Tuning a nanobody against a phage tail protein

The starting design is a nanobody that sits across the strands of a phage tail protein from Hyphomicrobiales. Its CDR3 loop runs along the target's backbone, while CDR1 and CDR2 meet a more polar surface nearby.

The target sequence: MSIWDLHYNALYSSPLAVDAVLVVACGDPPRTIRAFDKTAPKTISFQSGDVLTIAPAAMVRASDLADVDPADLRDAQLTLNGKTWRVVNHQPVPAPTGEAGGEIMLMLSEV

The starting nanobody: EVKLVESGGGLVQPGGSLRLSCAASGGTYSNYNDGWYRQTPGKQRDLVADINNGGSTYYGDSVKGRFTISRDNTKNTVYLQMNSLKPEDTAVYYCARIVFIIFGGYAYEADYWGQGTQVTVSS

A model of the two together, with the target as the first chain:
Amino acid sequence: MSIWDLHYNALYSSPLAVDAVLVVACGDPPRTIRAFDKTAPKTISFQSGDVLTIAPAAMVRASDLADVDPADLRDAQLTLNGKTWRVVNHQPVPAPTGEAGGEIMLMLSEV
Amino acid sequence: EVKLVESGGGLVQPGGSLRLSCAASGGTYSNYNDGWYRQTPGKQRDLVADINNGGSTYYGDSVKGRFTISRDNTKNTVYLQMNSLKPEDTAVYYCARIVFIIFGGYAYEADYWGQGTQVTVSS
């Protein structure tokens, strides 16, 4: 058990995280995981006509998804703070030293 | 900056097939979805199908089993094979690349759109 495992366990036990319900595939039971809710909408315009918006997202511990095939995250559903979202992509966010599995950002879309 | 050029639209009879192509150029990104959206007059653009950078696909309910999205990474081109076309598939079809960027603990998206190609399904 690394120092980063202790760090993430403490961070995700804090009141800043919420319980989220993840359903990965039809027939799998729902699982409850801790998540940081990053779903607040904003729009930011860039020069040259590009538009950058905050994508609805959630941050979770990689360890909570260790048994999940990354391909199965496509089309999974995540419910947090009373709203259900479809997972449209994901990106690993490793621990700074690379010693633990780190976190995963889940990119979300409205169902 | 990503540039997208669609081709392959046209007029087709019900039950027919079309293949749309979307050639992408510019910008190198590791986390993105390529997709096809369609729009009829007076309505919002609807997601038809998309494919993420890892190859996982999603289809809207009205096109499941009839349409297939694919990507040729060597040509940086995304395809939509449309089979068993119906009059309700008539729309302008847009290709899009949605690029995801993580910065400062948040996820951001930048959307790049093609100009659209008309698909008309009529006898």
């Amino acid at each position: 058990m690394s120092i980063w495992d202790l760090h993430y366990n403490a961070l995700y036990s804090s009141p800043l995280a919420v319980d989220a319900v993840l359903v990965v595939a039809c027939g799998d039971p729902p699982r409850t995981i801790r998540a940081f809710d990053k779903t607040a909408p904003k729009t930011i315009s860039f020069q040259s006509g590009d538009v950058l918006t905050i994508a609805p997202a959630a941050m979770v511990r990689a360890s909570d998804l260790a048994d999940v095939d990354p391909a199965d995250l496509r089309d999974a559903q995540l419910t947090l703070n009373g709203k259900t979202w479809r997972v449209v992509n994901h990106q690993p966010v490793p621990a700074p030293t690379g010693e633990a599995g780190g976190e995963i950002m889940l990119m979300l879309s409205e169902v | 900056e990503v540039k997208l050029v669609e081709s392959g639209g046209g007029l087709v009879q019900p039950g027919g097939s079309l293949r749309l192509s979307c050639a992408a150029s510019g910008g190198t990104y590791s986390n993105y979805n390529d997709g096809w959206y369609r729009q009829t007059p007076g309505k919002q653009r609807d997601l038809v199908a998309d494919i993420n950078n890892g190859g996982s696909t999603y289809y809207g309910d009205s096109v499941k089993g009839r349409f297939t999205i694919s990507r040729d990474n060597t040509k940086n081109t995304v395809y939509l094979q449309m089979n068993s076309l119906k009059p309700e598939d008539t729309a302008v079809y847009y290709c899009a690349r949605i690029v995801f960027i993580i910065f400062g603990g948040y996820a951001y998206e930048a959307d790049y759109w093609g100009q659209g190609t008309q698909v008309t399904v009529s006898s």

All structures here are computed, and every binding outcome is judged from those models rather than measured. Residues are numbered sequentially along each chain, not by an antibody scheme.

The nanobody's Asp50 forms a salt bridge with target Arg74, and its Tyr106 rests against target Lys38 and Ile54. Would skipping a variant with Asp50 to Trp and Tyr106 to Trp mean missing a better binder? No, predicted binding is far worse. The complex has no reliable pose, so new contacts cannot be read, though losing the salt bridge is a plausible cost.

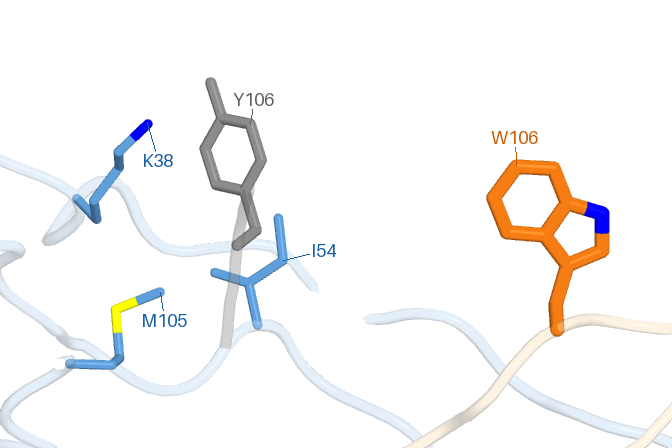
Tyr106 to Trp, laid onto the earlier pose, with the old side chain gray, the new one orange, and target Lys38, Ile54 and Met105 blue. Here and below, any dashes link polar atoms that lie close in one sampled model; the discussion ignores those that don't recur across predictions.

Binder Asn52 grazes target Arg74, Val88 and Asn89, while binder Glu109 shares a backbone hydrogen bond with target Thr53 and leans on Ala55. Is Asn52 to Asp with Glu109 to Arg an improvement or a regression? A predicted improvement, and it becomes the baseline, the design that variants are built on and compared with. Arg109 keeps the same contacts, Asp52 only brushes the target, and binder Tyr32 loses a hydrogen bond to target Asn89. The contacts do not explain the gain.

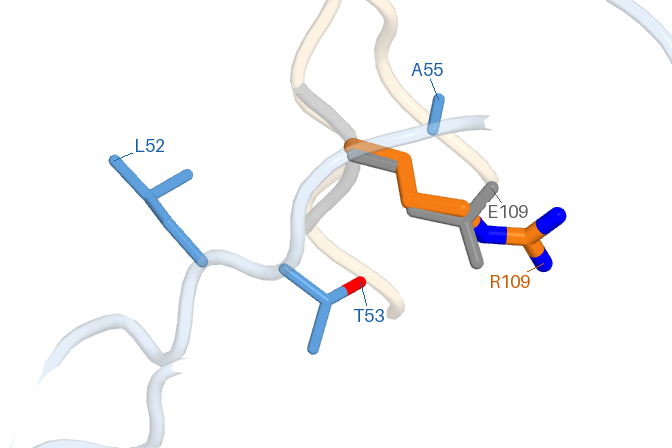
Glu109 to Arg beside target Leu52, Thr53 and Ala55.

Binder Asp52 makes little contact, but Phe100 nestles against target Ala55, Asn89 and Met107. Is Asp52 to Phe with Phe100 to Val worth pursuing? No, it is expected to bind far worse, and its placement is uncertain. Valine may be too short to fill the ring's space, or a new ring may fit poorly near target Arg74.

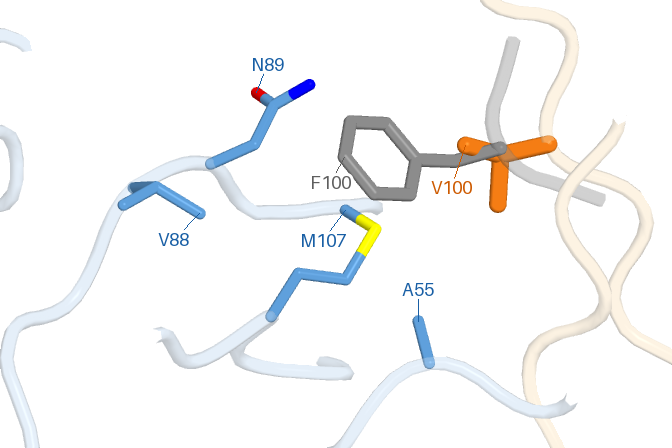
Phe100 to Val among target Ala55, Val88, Asn89 and Met107.

In CDR1, Tyr29 has no lasting target contact, while Asn33 hydrogen bonds to target Asn89 and the backbone of Val88. Should Tyr29 to Arg with Asn33 to Tyr be a priority? No, modelled binding falls sharply. Arg29 finds no steady partner, and Tyr33 lies against Val88 without either hydrogen bond, probably a poor trade. Binder Tyr106 also loses contact with target Lys38.

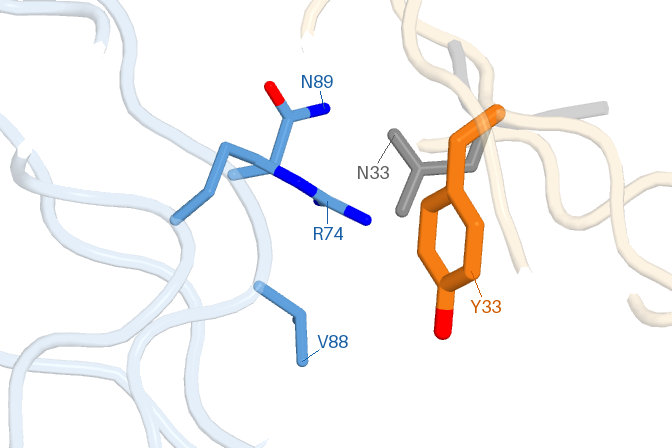
Asn33 to Tyr near target Arg74, Val88 and Asn89.

Next to the lightly engaged Asp52, binder Asn53 hydrogen bonds to target Asn89, and in CDR3, Ala110 skims target Val51 and Leu52. Would we miss anything by dropping a variant with Asp52 to Asn, Asn53 to Asp and Ala110 to Arg? No, predicted binding declines. Asn52 touches target Arg74, Arg110 forms a salt bridge with the target's Asp50, and the binder's own Asp50 gains one with target Arg86. But position 53 loses its hydrogen bond and binder Ile102 leaves target Met107, which may outweigh the new charge pairs.

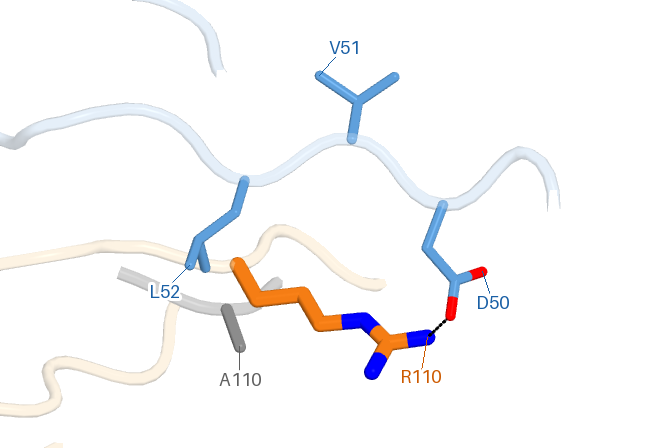
Ala110 to Arg beside target Asp50, Val51 and Leu52.

Binder Ser56 touches target Arg74, and binder Tyr108 now rests on target Ile54. The binder's Ala107 pairs its backbone with target Ala55 and contacts Met105 and Met107. Do Ser56 to Arg, Ala107 to Val and Tyr108 to Ile move the design forward or back? Forward, by prediction, and all three join the baseline.

Arg56 stretches across target Pro70, Ala71, Arg74 and His90, with a backbone hydrogen bond to Arg74. Val107 keeps alanine's contacts and adds packing against target Ala55 and Ala57, while Ile108 settles on target Leu52. Elsewhere, binder Tyr106 shifts from target Lys38 to Ile54, and binder Asn31 loses a hydrogen bond to target Gln91. Fuller packing likely helps, but no single change can claim the credit.

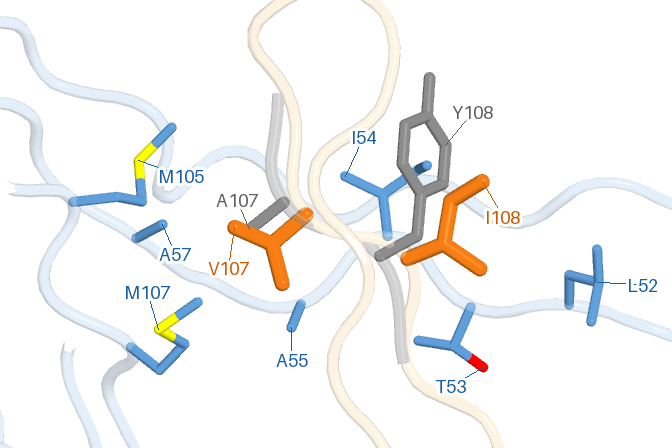
Ala107 to Val and Tyr108 to Ile against target Leu52, Ala55, Ala57, Met105 and Met107.

Binder Asn33 still bonds to target Val88 and Asn89, Ile51 hardly reaches target Arg74, and Arg109 pairs with the backbone of target Thr53. Is there promise in Asn33 to Arg, Ile51 to Trp and Arg109 to Tyr? No, computed binding is far worse, with no dependable pose. A long arginine probably cannot reproduce asparagine's close hydrogen bonds, though any of the changes could be responsible.

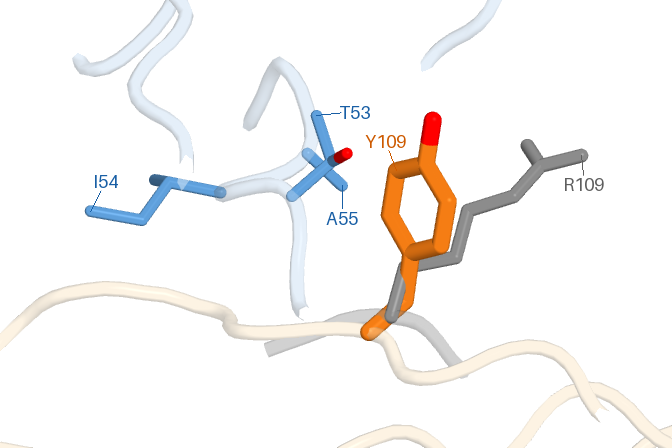
Arg109 to Tyr alongside target Thr53, Ile54 and Ala55.

Binder Asn31 hydrogen bonds to the backbone of target His90, and binder Ala110 has no steady partner. Does Asn31 to Ile with Ala110 to Tyr deserve priority? Yes, predicted binding rises, making this the baseline. Ile31 gives up the hydrogen bond to lie against target Gln91 and Met107, Tyr110 covers target Leu52, and binder Tyr58 regains contact with target Arg74. Both changes extend nonpolar contact around patches that CDR3 already uses, which may explain their joint benefit.

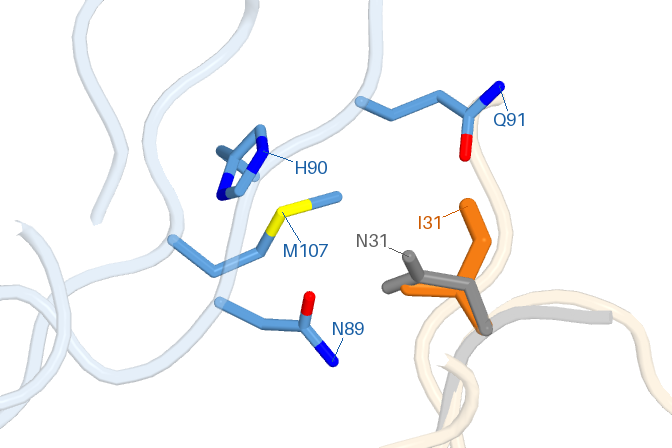
Asn31 to Ile near target Asn89, His90, Gln91 and Met107.

In this baseline, binder Asn33 retains its bonds to target Val88 and Asn89, and Ile51 remains at the fringe of target Arg74. Would leaving out Asn33 to Val with Ile51 to Tyr cost us a better binder? No, expected binding drops steeply, and no convincing pose emerges. Valine is close to asparagine in size but its side chain cannot hydrogen bond, a likely problem alongside the extra bulk at position 51.

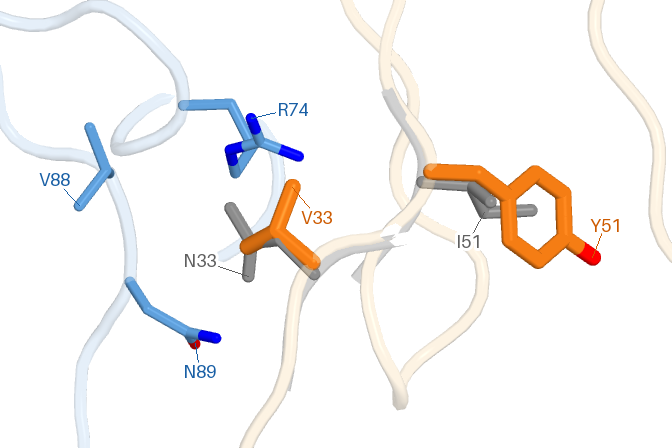
Asn33 to Val and Ile51 to Tyr near target Arg74, Val88 and Asn89.

Binder Asp52 now forms a salt bridge with target Arg74, which neighboring Ile51 only grazes. Is Ile51 to Glu with Asp52 to His a gain or a setback? A large predicted setback. Glu51 makes no stable target contact, and His52 touches Arg74 without the salt bridge. Binder Arg56 also loses target Pro70, His90 and its hydrogen bond to Arg74, suggesting that CDR2 sits less snugly.

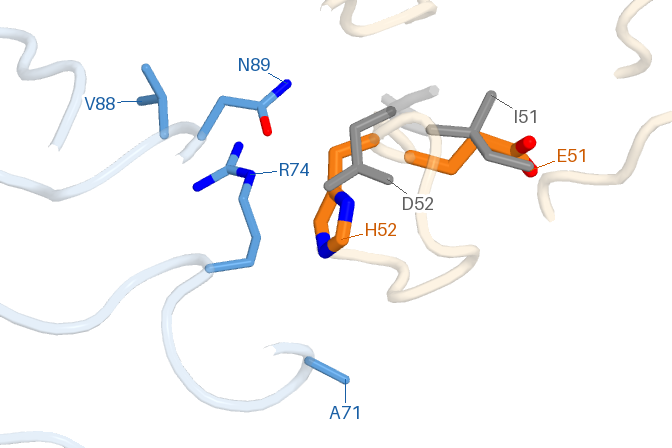
Ile51 to Glu and Asp52 to His near target Ala71, Arg74, Val88 and Asn89.

Binder Ile51 is marginal to the interface, whereas Val107 sits among target Ala55, Ala57, Met105 and Met107. Is Ile51 to Asp with Val107 to Tyr worth following up? No, it is predicted to bind far worse and cannot be placed with confidence. Tyrosine may overfill a space that accepts alanine and valine, and a charge at position 51 may disturb the nanobody's own packing.

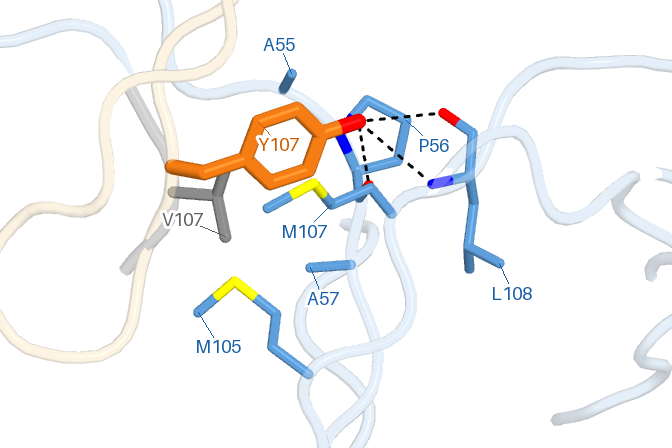
Val107 to Tyr among target Ala55, Ala57, Met105 and Met107.

Binder Tyr58 lies against target Arg74 and Arg86, and binder Ile102 against target Gln91, Met105 and Met107. Should Tyr58 to Glu with Ile102 to Val be high on the list to make? No, modelled binding falls. Glu58 forms salt bridges with both arginines but sits close to the like charge of target Asp75. The shorter Val102 misses Met107, and binder Asp52 and Arg56 lose their bonds to Arg74. The new salt bridges seem not to repay those losses.

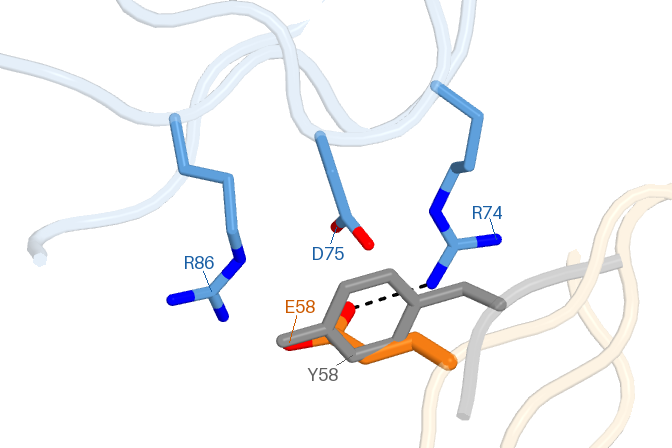
Tyr58 to Glu facing target Arg74, Asp75 and Arg86.

Binder Ile31 contacts target Gln91 and Met107, Arg56 spans target Pro70, Ala71, Arg74 and His90, and Tyr58 meets target Arg74 and Arg86. Would discarding Ile31 to Asn, Arg56 to Phe and Tyr58 to Gln throw away a better binder? No, predicted binding is much weaker. Asn31 hydrogen bonds to target Asn89 and His90 but loses Met107, Phe56 misses His90, and Gln58 misses Arg86. The reduced packing plausibly costs more than the hydrogen bonds return.

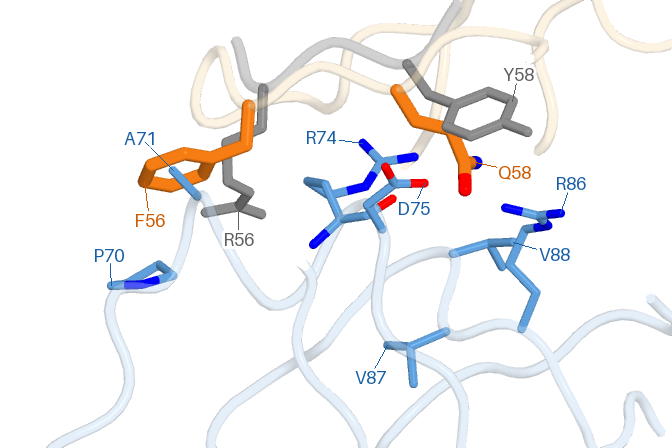
Arg56 to Phe and Tyr58 to Gln beside target Pro70, Ala71, Arg74 and Arg86.

The baseline has Ile31 on target Gln91 and Met107, and Asp52 paired with target Arg74. Is Ile31 to Asn with Asp52 to Leu a step up or down? A long step down in computed binding. Asn31 hydrogen bonds to target Asn89, His90 and Gln91, while Leu52 touches Arg74 with no charge to match it. Binder Asn53 loses its bond to Asn89, and binder Arg56 trades its Pro70 contact and Arg74 hydrogen bond for a salt bridge with target Asp72. Removing the aspartate may unsettle CDR2.

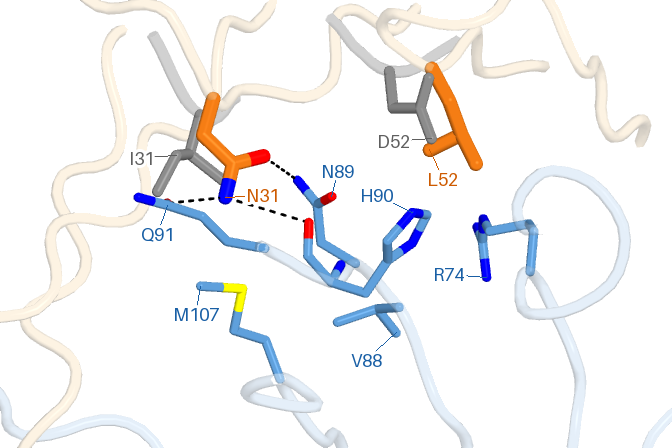
Ile31 to Asn and Asp52 to Leu near target Arg74, Asn89, His90, Gln91 and Met107.

Binder Asn33 bonds to target Val88 and Asn89, while Arg56 reaches from the target's helix at Pro70 over to His90. Is Asn33 to Tyr with Arg56 to His worth taking further? No, it is expected to bind far worse. Tyr33 again touches Val88 without hydrogen bonding, and His56 reaches only target Ala71 and Arg74. Binder Tyr58 slips off Arg74, and a new salt bridge from binder Asp50 to target Arg86 apparently cannot compensate.

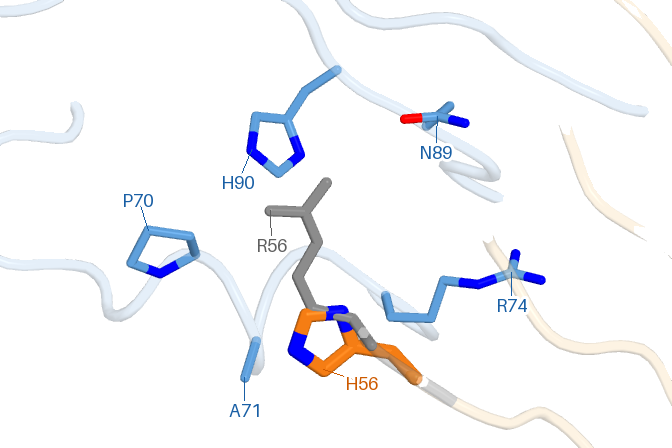
Arg56 to His against target Pro70, Ala71, Arg74 and His90.

Binder Asp52 pairs with target Arg74, and the backbone of binder Gly105 hydrogen bonds to target Lys38. Should we favor Asp52 to His with Gly105 to Asp? No, predicted binding falls a long way. His52 rests on target Asn89 with the salt bridge gone, and Asp105 scarcely meets Lys38 despite their opposite charges. Binder Arg56 and Tyr106 lose hydrogen bonds to target Arg74 and Lys42, respectively. Besides the lost charge pair, CDR3 may miss glycine's flexibility.

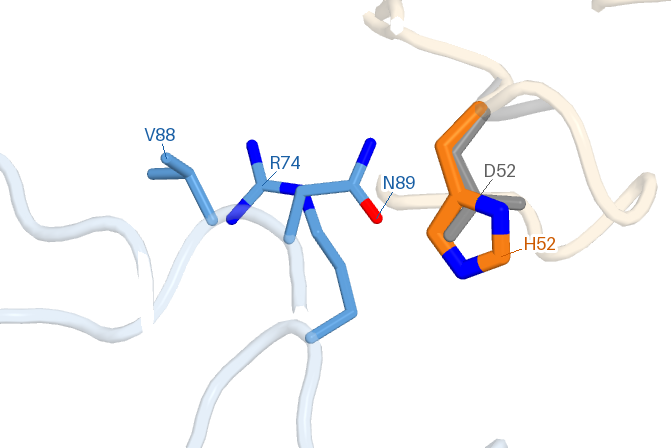
Asp52 to His near target Arg74, Val88 and Asn89.

The best design overall carries Asn31 to Ile, Asn52 to Asp, Ser56 to Arg, Ala107 to Val, Tyr108 to Ile, Glu109 to Arg and Ala110 to Tyr. It is predicted to bind far better than the start, with a confidently modelled interface.

Its sequence: EVKLVESGGGLVQPGGSLRLSCAASGGTYSIYNDGWYRQTPGKQRDLVADIDNGGRTYYGDSVKGRFTISRDNTKNTVYLQMNSLKPEDTAVYYCARIVFIIFGGYVIRYDYWGQGTQVTVSS

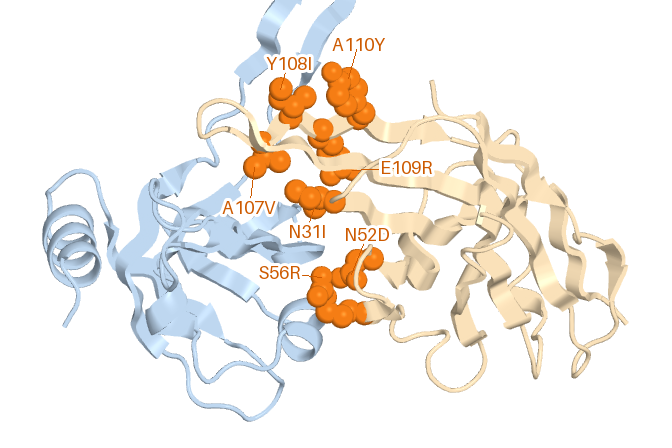
The final complex, with the target pale blue, the binder pale orange and side chains that differ from the start as orange spheres.

So what does this target want? The predictions favor a CDR3 whose backbone, at positions 107 and 109, pairs with target Ala55 and Thr53, surrounded by nonpolar side chains. Binder Ile31, Phe100, Ile102 and a compact Val107 cover the patch around target Met105 and Met107, while binder Ile108 and Tyr110 cover target Leu52.

On the polar side, they favor asparagines at binder positions 33 and 53 to hydrogen bond with target Asn89. Target Arg74 is best met by aspartates at binder positions 50 and 52, with a long Arg56 and an aromatic Tyr58 alongside.

The models argue against replacing binder Asn33, Ile51 or Asp52, shrinking Phe100 or Ile102, crowding position 107, or giving up established packing for extra polar bonds. Because every variant combines changes, these preferences are inferences from patterns rather than isolated effects.